Scientist: The target is TATA-box-binding protein from Tetranychus urticae.

Target sequence: MMDTLNNKPEISNVVIKYHLTRFPFKLAELSEYFPGIDYRPKRFSGAILKFETACLLIFNYGKINVVGAKSIESADSTIAAFCMKLNLPIEFHHRQIVNMVGTSNFKRKINLDKLSREKPRMFEYYPELFPAAYYRNEKKKCLLFHTGKMIITGCKTYKDIESLNNEVSLCLLLYGYL

Starting minibinder: MDIDELYLAALRALVGHPTISVTVFDDEDPGYVLQLEKDGKRPDVYPFDEDDVSKEKVLEAVDEFLEELQ

Modelled complex:
């Protein structure tokens, strides 16, 4: 049944936090290695660096978020390149996925007005404010568009993305929307 | 601050710009981060310390992003 929907989610964004084992730099010194780095401590406590295809948020003591990577492998490659540029070992005290975003598409138009009336506690839909139905299950959330496109966020694993996608898919099937 | 309120505020402000992807996440450091990404390119990132975030500041970041596109 789910295989016939052909709506397997794809990862579109990953945020990973790394705590490097060695980071003998003050943030102000990073401009010597990265002239375009944005470090304005009165506005924000960390440094902001556009690096390769992602952005880095760099804090004291080697705490670094890689933001906007398209895959886990890309995030790990980005932090590795950063470490290499600074002649640091590629070693972490800690590595944690902070957020993962997926997208899927049911490839069917969905009557969001009807859905929000039938499932008012599940789907929040105010089309005058935004043209998607909003569903939250704990920290995981999705936006469902009338075109059948869905954005899934607040996840930390692909399995979580699949689980939320399957939950919404089952609901739509049972109530005759698919 | 409710992270979902920040996310929805940014989404509403960008309703006329369907090619811009919005992500908001929180973490102990930096507190809150707004990511804005046009056409799958490297995102612009707008971080906020935990005690220095508001819907108004998120909307200012959205306006800054849109000005940079023109």
């Amino acid at each position: 049944m789910m295989d016939t929907l052909n709506n397997k989610p794809e990862i579109s964004n990953v945020v990973i936090k790394y705590h490097l084992t060695r980071f003998p730099f003050k943030l102000a010194e990073l401009s010597e290695y990265f002239p375009g780095i944005d470090y304005r401590p009165k506005r924000f406590s960390g440094a902001i660096l556009k690096f390769e295809t992602a952005c880095l948020l760099i804090f004291n003591y080697g705490k670094i978020n890689v933001v906007g990577a398209k895959s886990i492998e890309s995030a790990d490659s980005t932090i590795a390149a950063f470490c290499m540029k600074l002649n640091l070992p590629i070693e972490f005290h800690h590595r944690q996925i902070v957020n993962m975003v997926g997208t899927s598409n049911f490839k069917r138009k969905i009557n969001l007005d009807k859905l929000s009336r039938e499932k008012p506690r599940m789907f929040e839909y105010y089309p005058e404010l935004f043209p998607a139905a909003y569903y939250r299950n704990e920290k995981k959330k999705c936006l469902l568009f009338h075109t059948g496109k869905m954005i899934i966020t607040g996840c930390k694993t692909y399995k979580d993305i699949e689980s939320l996608n399957n939950e919404v898919s089952l609901c739509l099937l049972l109530y005759g929307y698919l | 601050m409710d992270i979902d309120e920040l996310y929805l505020a940014a989404l509403r402000a960008l309703v006329g710009h369907p090619t811009i992807s919005v992500t908001v996440f929180d973490d102990e450091d930096p507190g809150y981060v707004l990511q804005l990404e046009k056409d799958g390119k490297r995102p612009d990132v707008y971080p906020f310390d935990e005690d220095d975030v508001s819907k108004e500041k998120v909307l200012e970041a959205v306006d800054e992003f849109l000005e940079e596109l023109q």

Every structure here, and every gain, loss or tie, is computed rather than measured. What does the binder mutation R12W do?

Colleague: Predicted binding is weaker, so the starting design remains the current lead. R12, in the binder's first helix, rests against target L129. Tryptophan keeps that contact and adds target E128, but binder L11 loses target L143 and binder V15 loses target F130. The bulky ring may gain its contact at its neighbours' expense.

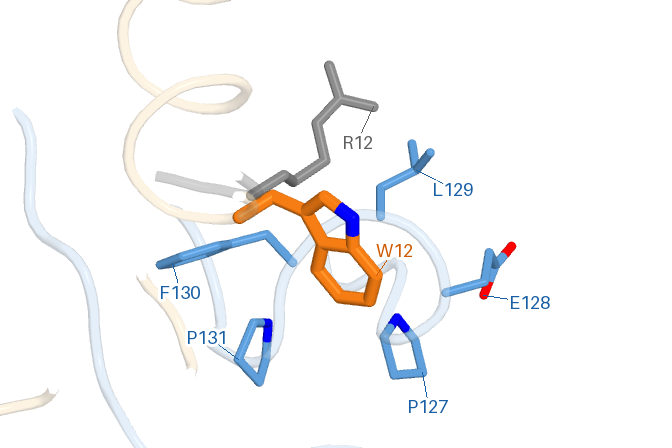
R12W beside target E128, L129 and F130, with the old side chain gray, the new one orange and target residues blue. Only one of the repeated predictions is pictured each time, with dashes for its possible hydrogen bonds; the text follows the consensus of the predictions, so the two can differ.

Scientist: What about E37D, in the second strand?

Colleague: Computed binding is about the same, and the mutation is not kept. The shorter aspartate gives up the salt bridge to target K70, while the backbone of binder G40 gains a hydrogen bond to that lysine, which may compensate.

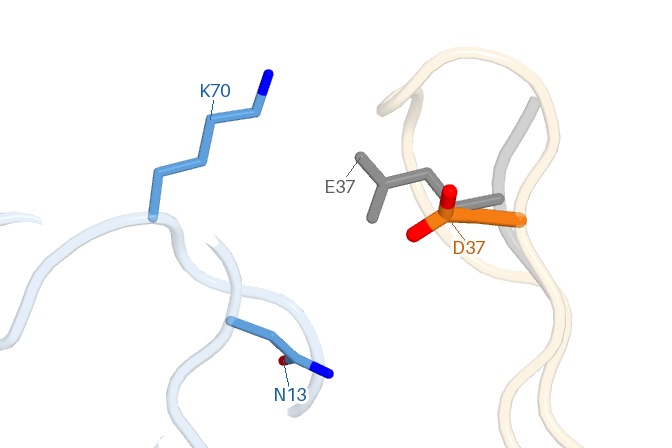
E37D with target N13 and K70.

Scientist: And L11Q/E37Q?

Colleague: Predicted binding is stronger, making this mutant the current lead. In the first helix, Q11 lies against target F130 and L143 as leucine did. Q37 loses the salt bridge to target K70 and only grazes N13 and G68. New hydrogen bonds join the binder's V24 backbone to target N99, and binder D27 to target N65. These may help, but neither mutation can be credited alone.

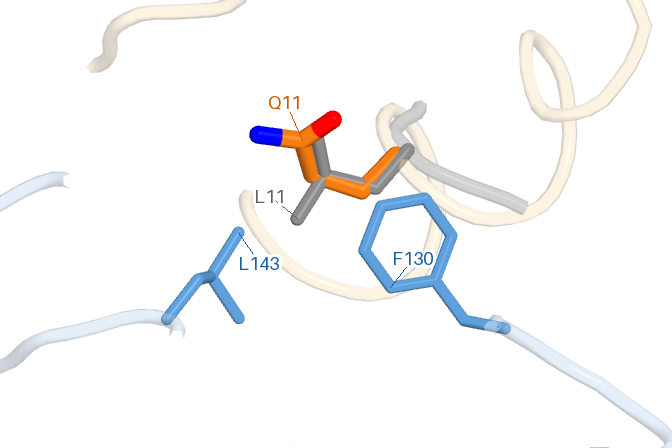
L11Q with target F130 and L143.

Scientist: How does I3L/Q11L compare with that lead?

Colleague: Computed binding goes down, so both mutations are dropped. Binder I3 has no lasting target contact, and L3 merely brushes target K141. Position 11 meets target F130 and L143 with either side chain, so the contacts do not explain the decline.

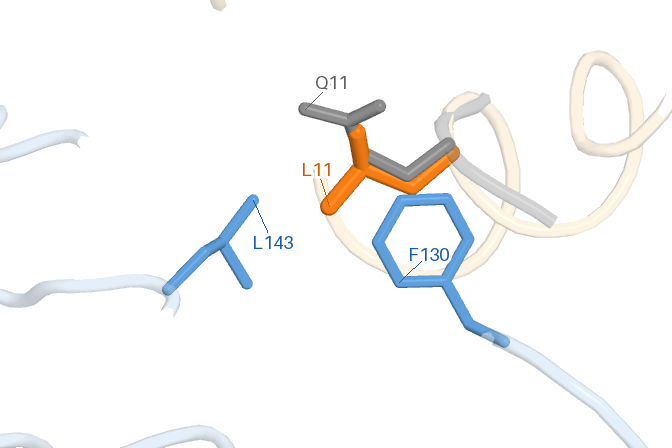
Q11L with target F130 and L143.

Scientist: What happens with D27Y/V33I, in the first and second strands?

Colleague: Predicted binding is much weaker, and the lead stands. Binder D27 has a salt bridge to target K17 and a hydrogen bond to N65. Tyrosine trades both for packing against target F44 and F59. At binder position 33, a light touch on target L57 becomes contact with L57 and F44. The added hydrophobic packing may not repay the lost polar pairing, though either mutation could be responsible.

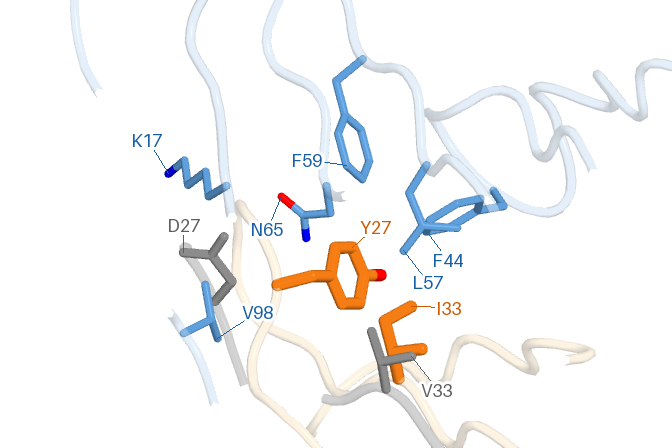
D27Y/V33I with target K17, F44, L57, F59 and N65.

Scientist: And P30L/P43A?

Colleague: Computed binding falls sharply, and the mutant is discarded. In the lead, P30 in the second strand sits against target F44 and F59, while the loop residue P43 meets target A54 and C55. The mutant cannot be placed reliably on the target, so there are no new contacts to interpret.

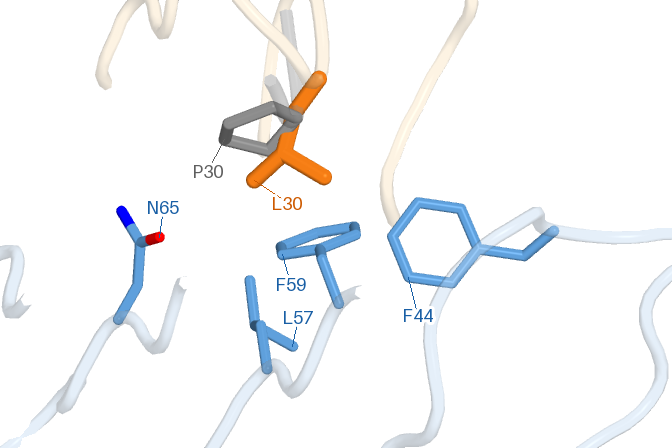
P30L with target F44, L57, F59 and N65.

Scientist: What does D44S/V45A do in the third strand?

Colleague: Computed binding goes up, and this becomes the current lead. Serine replaces the salt bridge to target K50 with a hydrogen bond. Alanine only skims target I48, C55, L57 and V67, all of which valine packs against. Binder T23 gains a hydrogen bond to target T153, and binder P43 reaches target G68. Smaller side chains may let the binder's sheet settle better, but their separate effects are unknown.

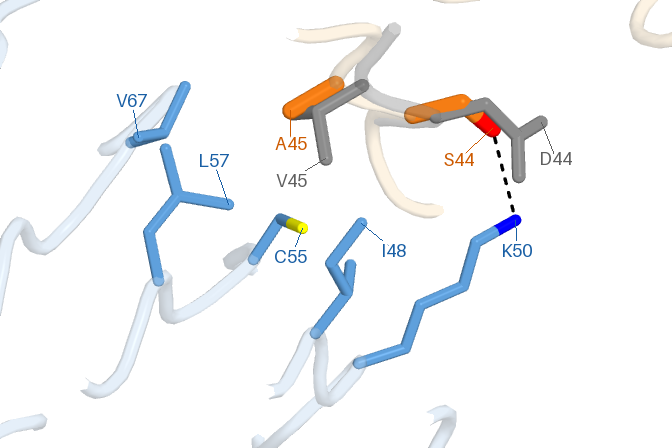
D44S/V45A with target I48, K50, C55, L57 and V67.

Scientist: How about Q11L/R42Q?

Colleague: Predicted binding hardly moves, so the lead is unchanged. Position 11 again keeps target F130 and L143. In the binder's loop, R42 lies along target K50 and T53 and hydrogen-bonds to the K50 backbone. Glutamine still touches K50 and bonds to the target's E52 backbone instead, plausibly an even exchange.

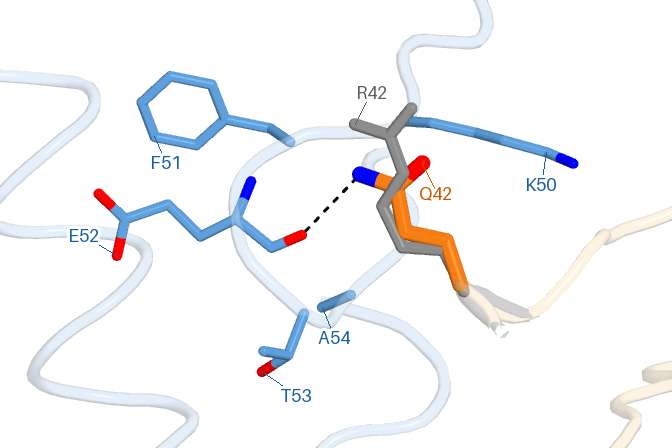
R42Q with target K50, E52 and T53.

Scientist: And P30A?

Colleague: This mutant has stronger predicted binding and takes over as the current lead. Alanine keeps proline's contacts with target F44 and F59 but lets go of L57, and neighbouring binder D29 gains a salt bridge to target K17. Replacing the rigid ring with a small side chain may let the adjoining loop approach that lysine. Leucine may be too large for the same benefit, although its result is entangled with P43A.

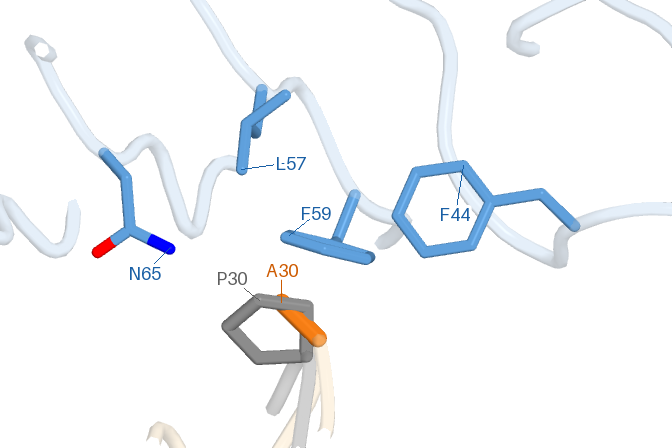
P30A with target F44, L57 and F59.

Scientist: What comes of L8P/V15A?

Colleague: Predicted binding weakens, and neither mutation is kept. Binder position 8 loses target Y134, and binder position 15, in the loop after the first helix, loses target F130 and P131. Binder Y7 and Q11 also shed contacts. Proline lacks the backbone hydrogen that a helix uses for bonding, so it may distort this whole stretch.

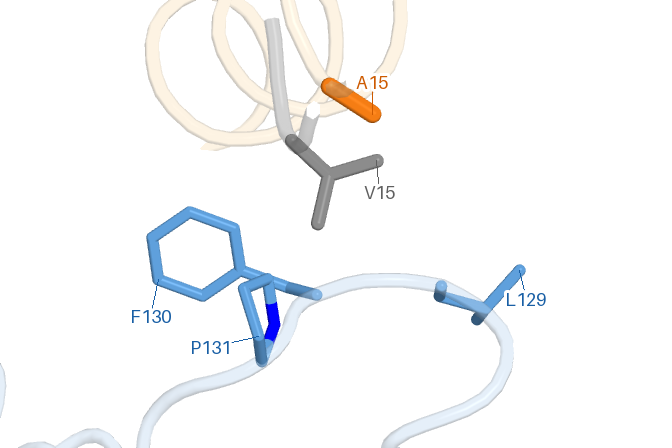
Binder V15A with target L129, F130 and P131.

Scientist: And R12L/D27H?

Colleague: Computed binding goes down steeply, leaving the lead in place. Leucine loses R12's salt bridge to target E124 and only brushes L129 and F130. Histidine loses D27's bridge to target K17, instead touching F59 and hydrogen-bonding to N65. Binder E28 picks up target K17, apparently without making up the loss. Removing two charge pairs is a plausible cause, though their shares are unclear.

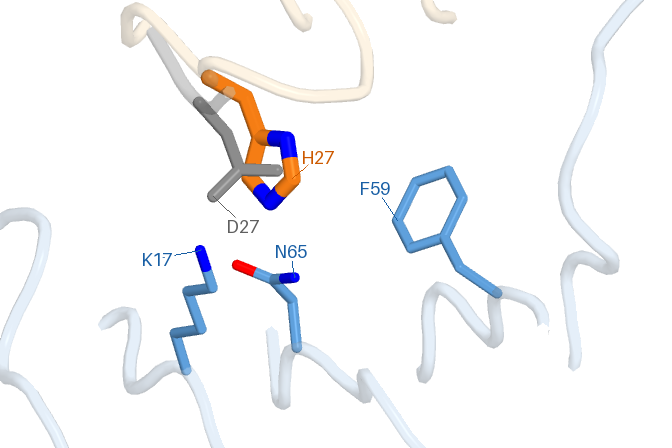
D27H with target K17, F59 and N65.

Scientist: What if Q37E restores the original glutamate?

Colleague: Predicted binding stays roughly level, so Q37 remains. Its hydrogen bond to target K70 becomes a salt bridge, and glutamate also bonds to target N13. Meanwhile binder R42 loses target K50 and T53, perhaps offsetting the gain. This hints that L11Q matters more in the earlier L11Q/E37Q pair, although the surrounding sequence now differs.

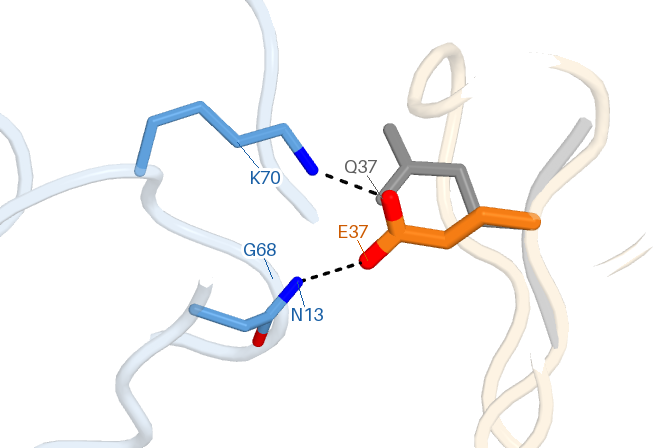
Q37E with target N13, G68 and K70.

Scientist: How does V24N/R42Y fare?

Colleague: Its predicted binding is far weaker, and it is set aside. In the first strand, N24 loses valine's backbone hydrogen bond to target N99 and barely reaches that residue. Y42 holds no steady contact, where arginine engages target K50 and T53. Asparagine generally suits strands less well than valine, so both mutations could contribute.

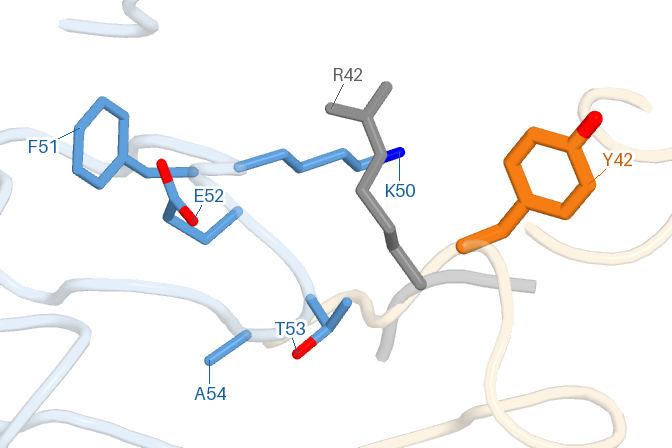
R42Y with target K50, E52 and T53.

Scientist: What about Q35Y, in the second strand?

Colleague: There is a large drop in computed binding, so Q35 stays. Glutamine hydrogen-bonds to target N13 while resting on V67. Tyrosine packs against target C55, V67 and G68 but loses that bond, and binder Y7 and R12 lose contacts too. The ring may be too bulky here, shifting the binder as well as removing a polar partner.

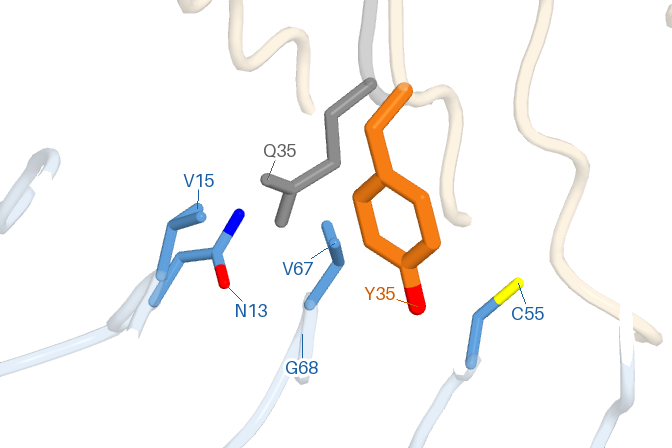
Q35Y with target N13, C55, V67 and G68.

Scientist: And Q35E?

Colleague: Computed binding is essentially unchanged, and the lead holds. Glutamate has nearly glutamine's shape and preserves both the bond to target N13 and the contact with V67, though binder T23 loses its bonds to target N99 and T153. Together with tyrosine, this suggests that size and hydrogen bonding matter more than charge at position 35.

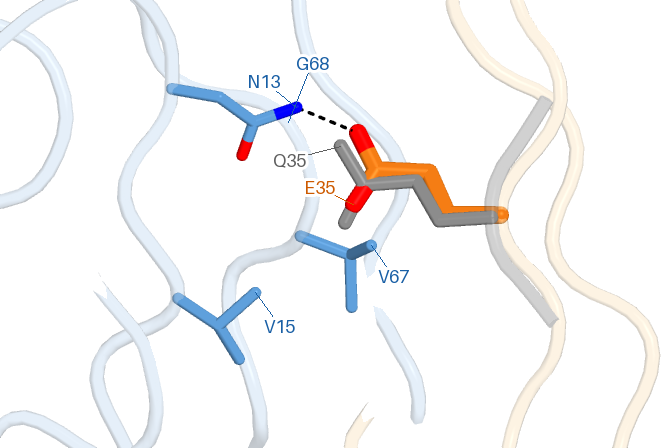
Q35E with target N13 and V67.

Scientist: What does P47Y do in the third strand?

Colleague: It weakens predicted binding and is not carried forward. Proline sits against target F44 and I48. Tyrosine keeps both and adds packing and a hydrogen bond at target R43, the bond going to its backbone. Binder R42 switches its backbone partner from target K50 to E52. These contacts offer no clear reason for the loss.

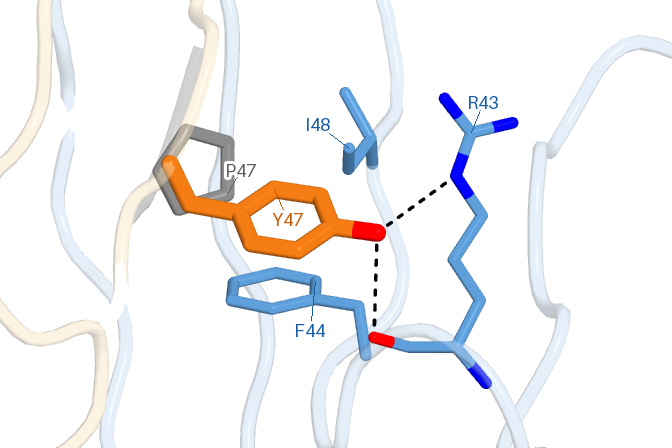
P47Y with target R43, F44 and I48.

Scientist: And V15A/T23I on the binder?

Colleague: Predicted binding is comparable to the lead's, so neither is adopted. A15 keeps target F130 but loses P131. In the first strand, isoleucine gives up threonine's hydrogen bonds to target N99 and T153, retains V101 and adds N13. The binder's V24 backbone also loses its bond to target N99. New packing may balance the missing bonds.

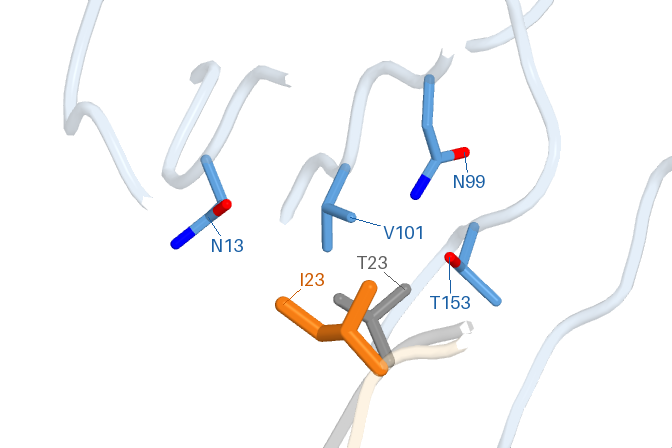
T23I with target N13, N99, V101 and T153.

Scientist: What does binder V15A do alone?

Colleague: Computed binding holds about steady, and valine is retained. Alanine again touches target F130 without P131, so the P131 contact appears dispensable. That points to L8P as the likely source of the decline with L8P/V15A.

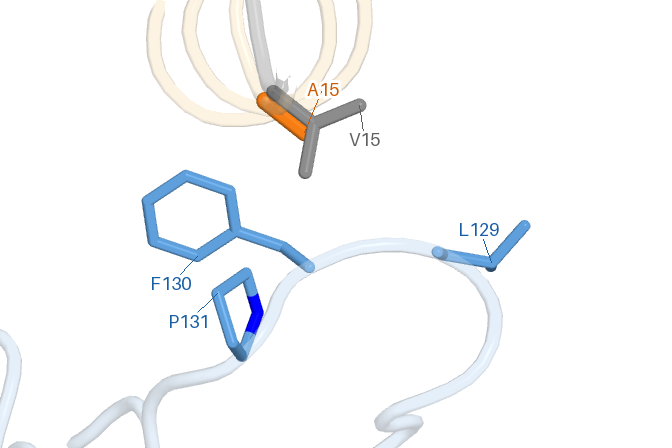
Binder V15A with target L129, F130 and P131.

Scientist: Which design is best overall?

Colleague: The current lead, carrying L11Q/P30A/E37Q/D44S/A45 in place of V45. Its predicted binding is far stronger than the starting design's, and its interface is modelled with confidence.

Final sequence: MDIDELYLAAQRALVGHPTISVTVFDDEDAGYVLQLQKDGKRPSAYPFDEDDVSKEKVLEAVDEFLEELQ

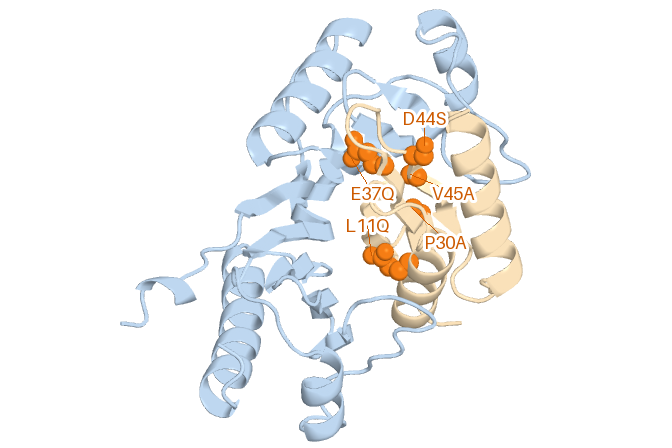
The final complex, with the target pale blue, the binder pale orange and side chains that differ from the start as orange spheres.

Scientist: What does this target want from a binder?

Colleague: The predictions favor compact side chains facing the target's hydrophobic surface: alanine at binder position 30 against target F44 and F59, and the binder pair S44 and A45 near target K50 and L57. Binder F25 also packs on the target's sheet, but is never varied.

They also favor well-placed polar partners. Binder position 35 suits glutamine or glutamate, reaching target N13. Binder D27 and D29 pair with target K17, and binder R12 with target E124, though the evidence for D27 comes only from double mutants. An intact first helix presents binder Y7, L8 and Q11 to target F130, Y134 and L143. Binder positions 15, 23 and 37 tolerate the substitutions tried.

The predictions disfavor proline within that helix and large aromatic replacements at binder positions 12, 35 and 47, and possibly 27 and 42. Such rings often add contacts here while predicted binding gets weaker.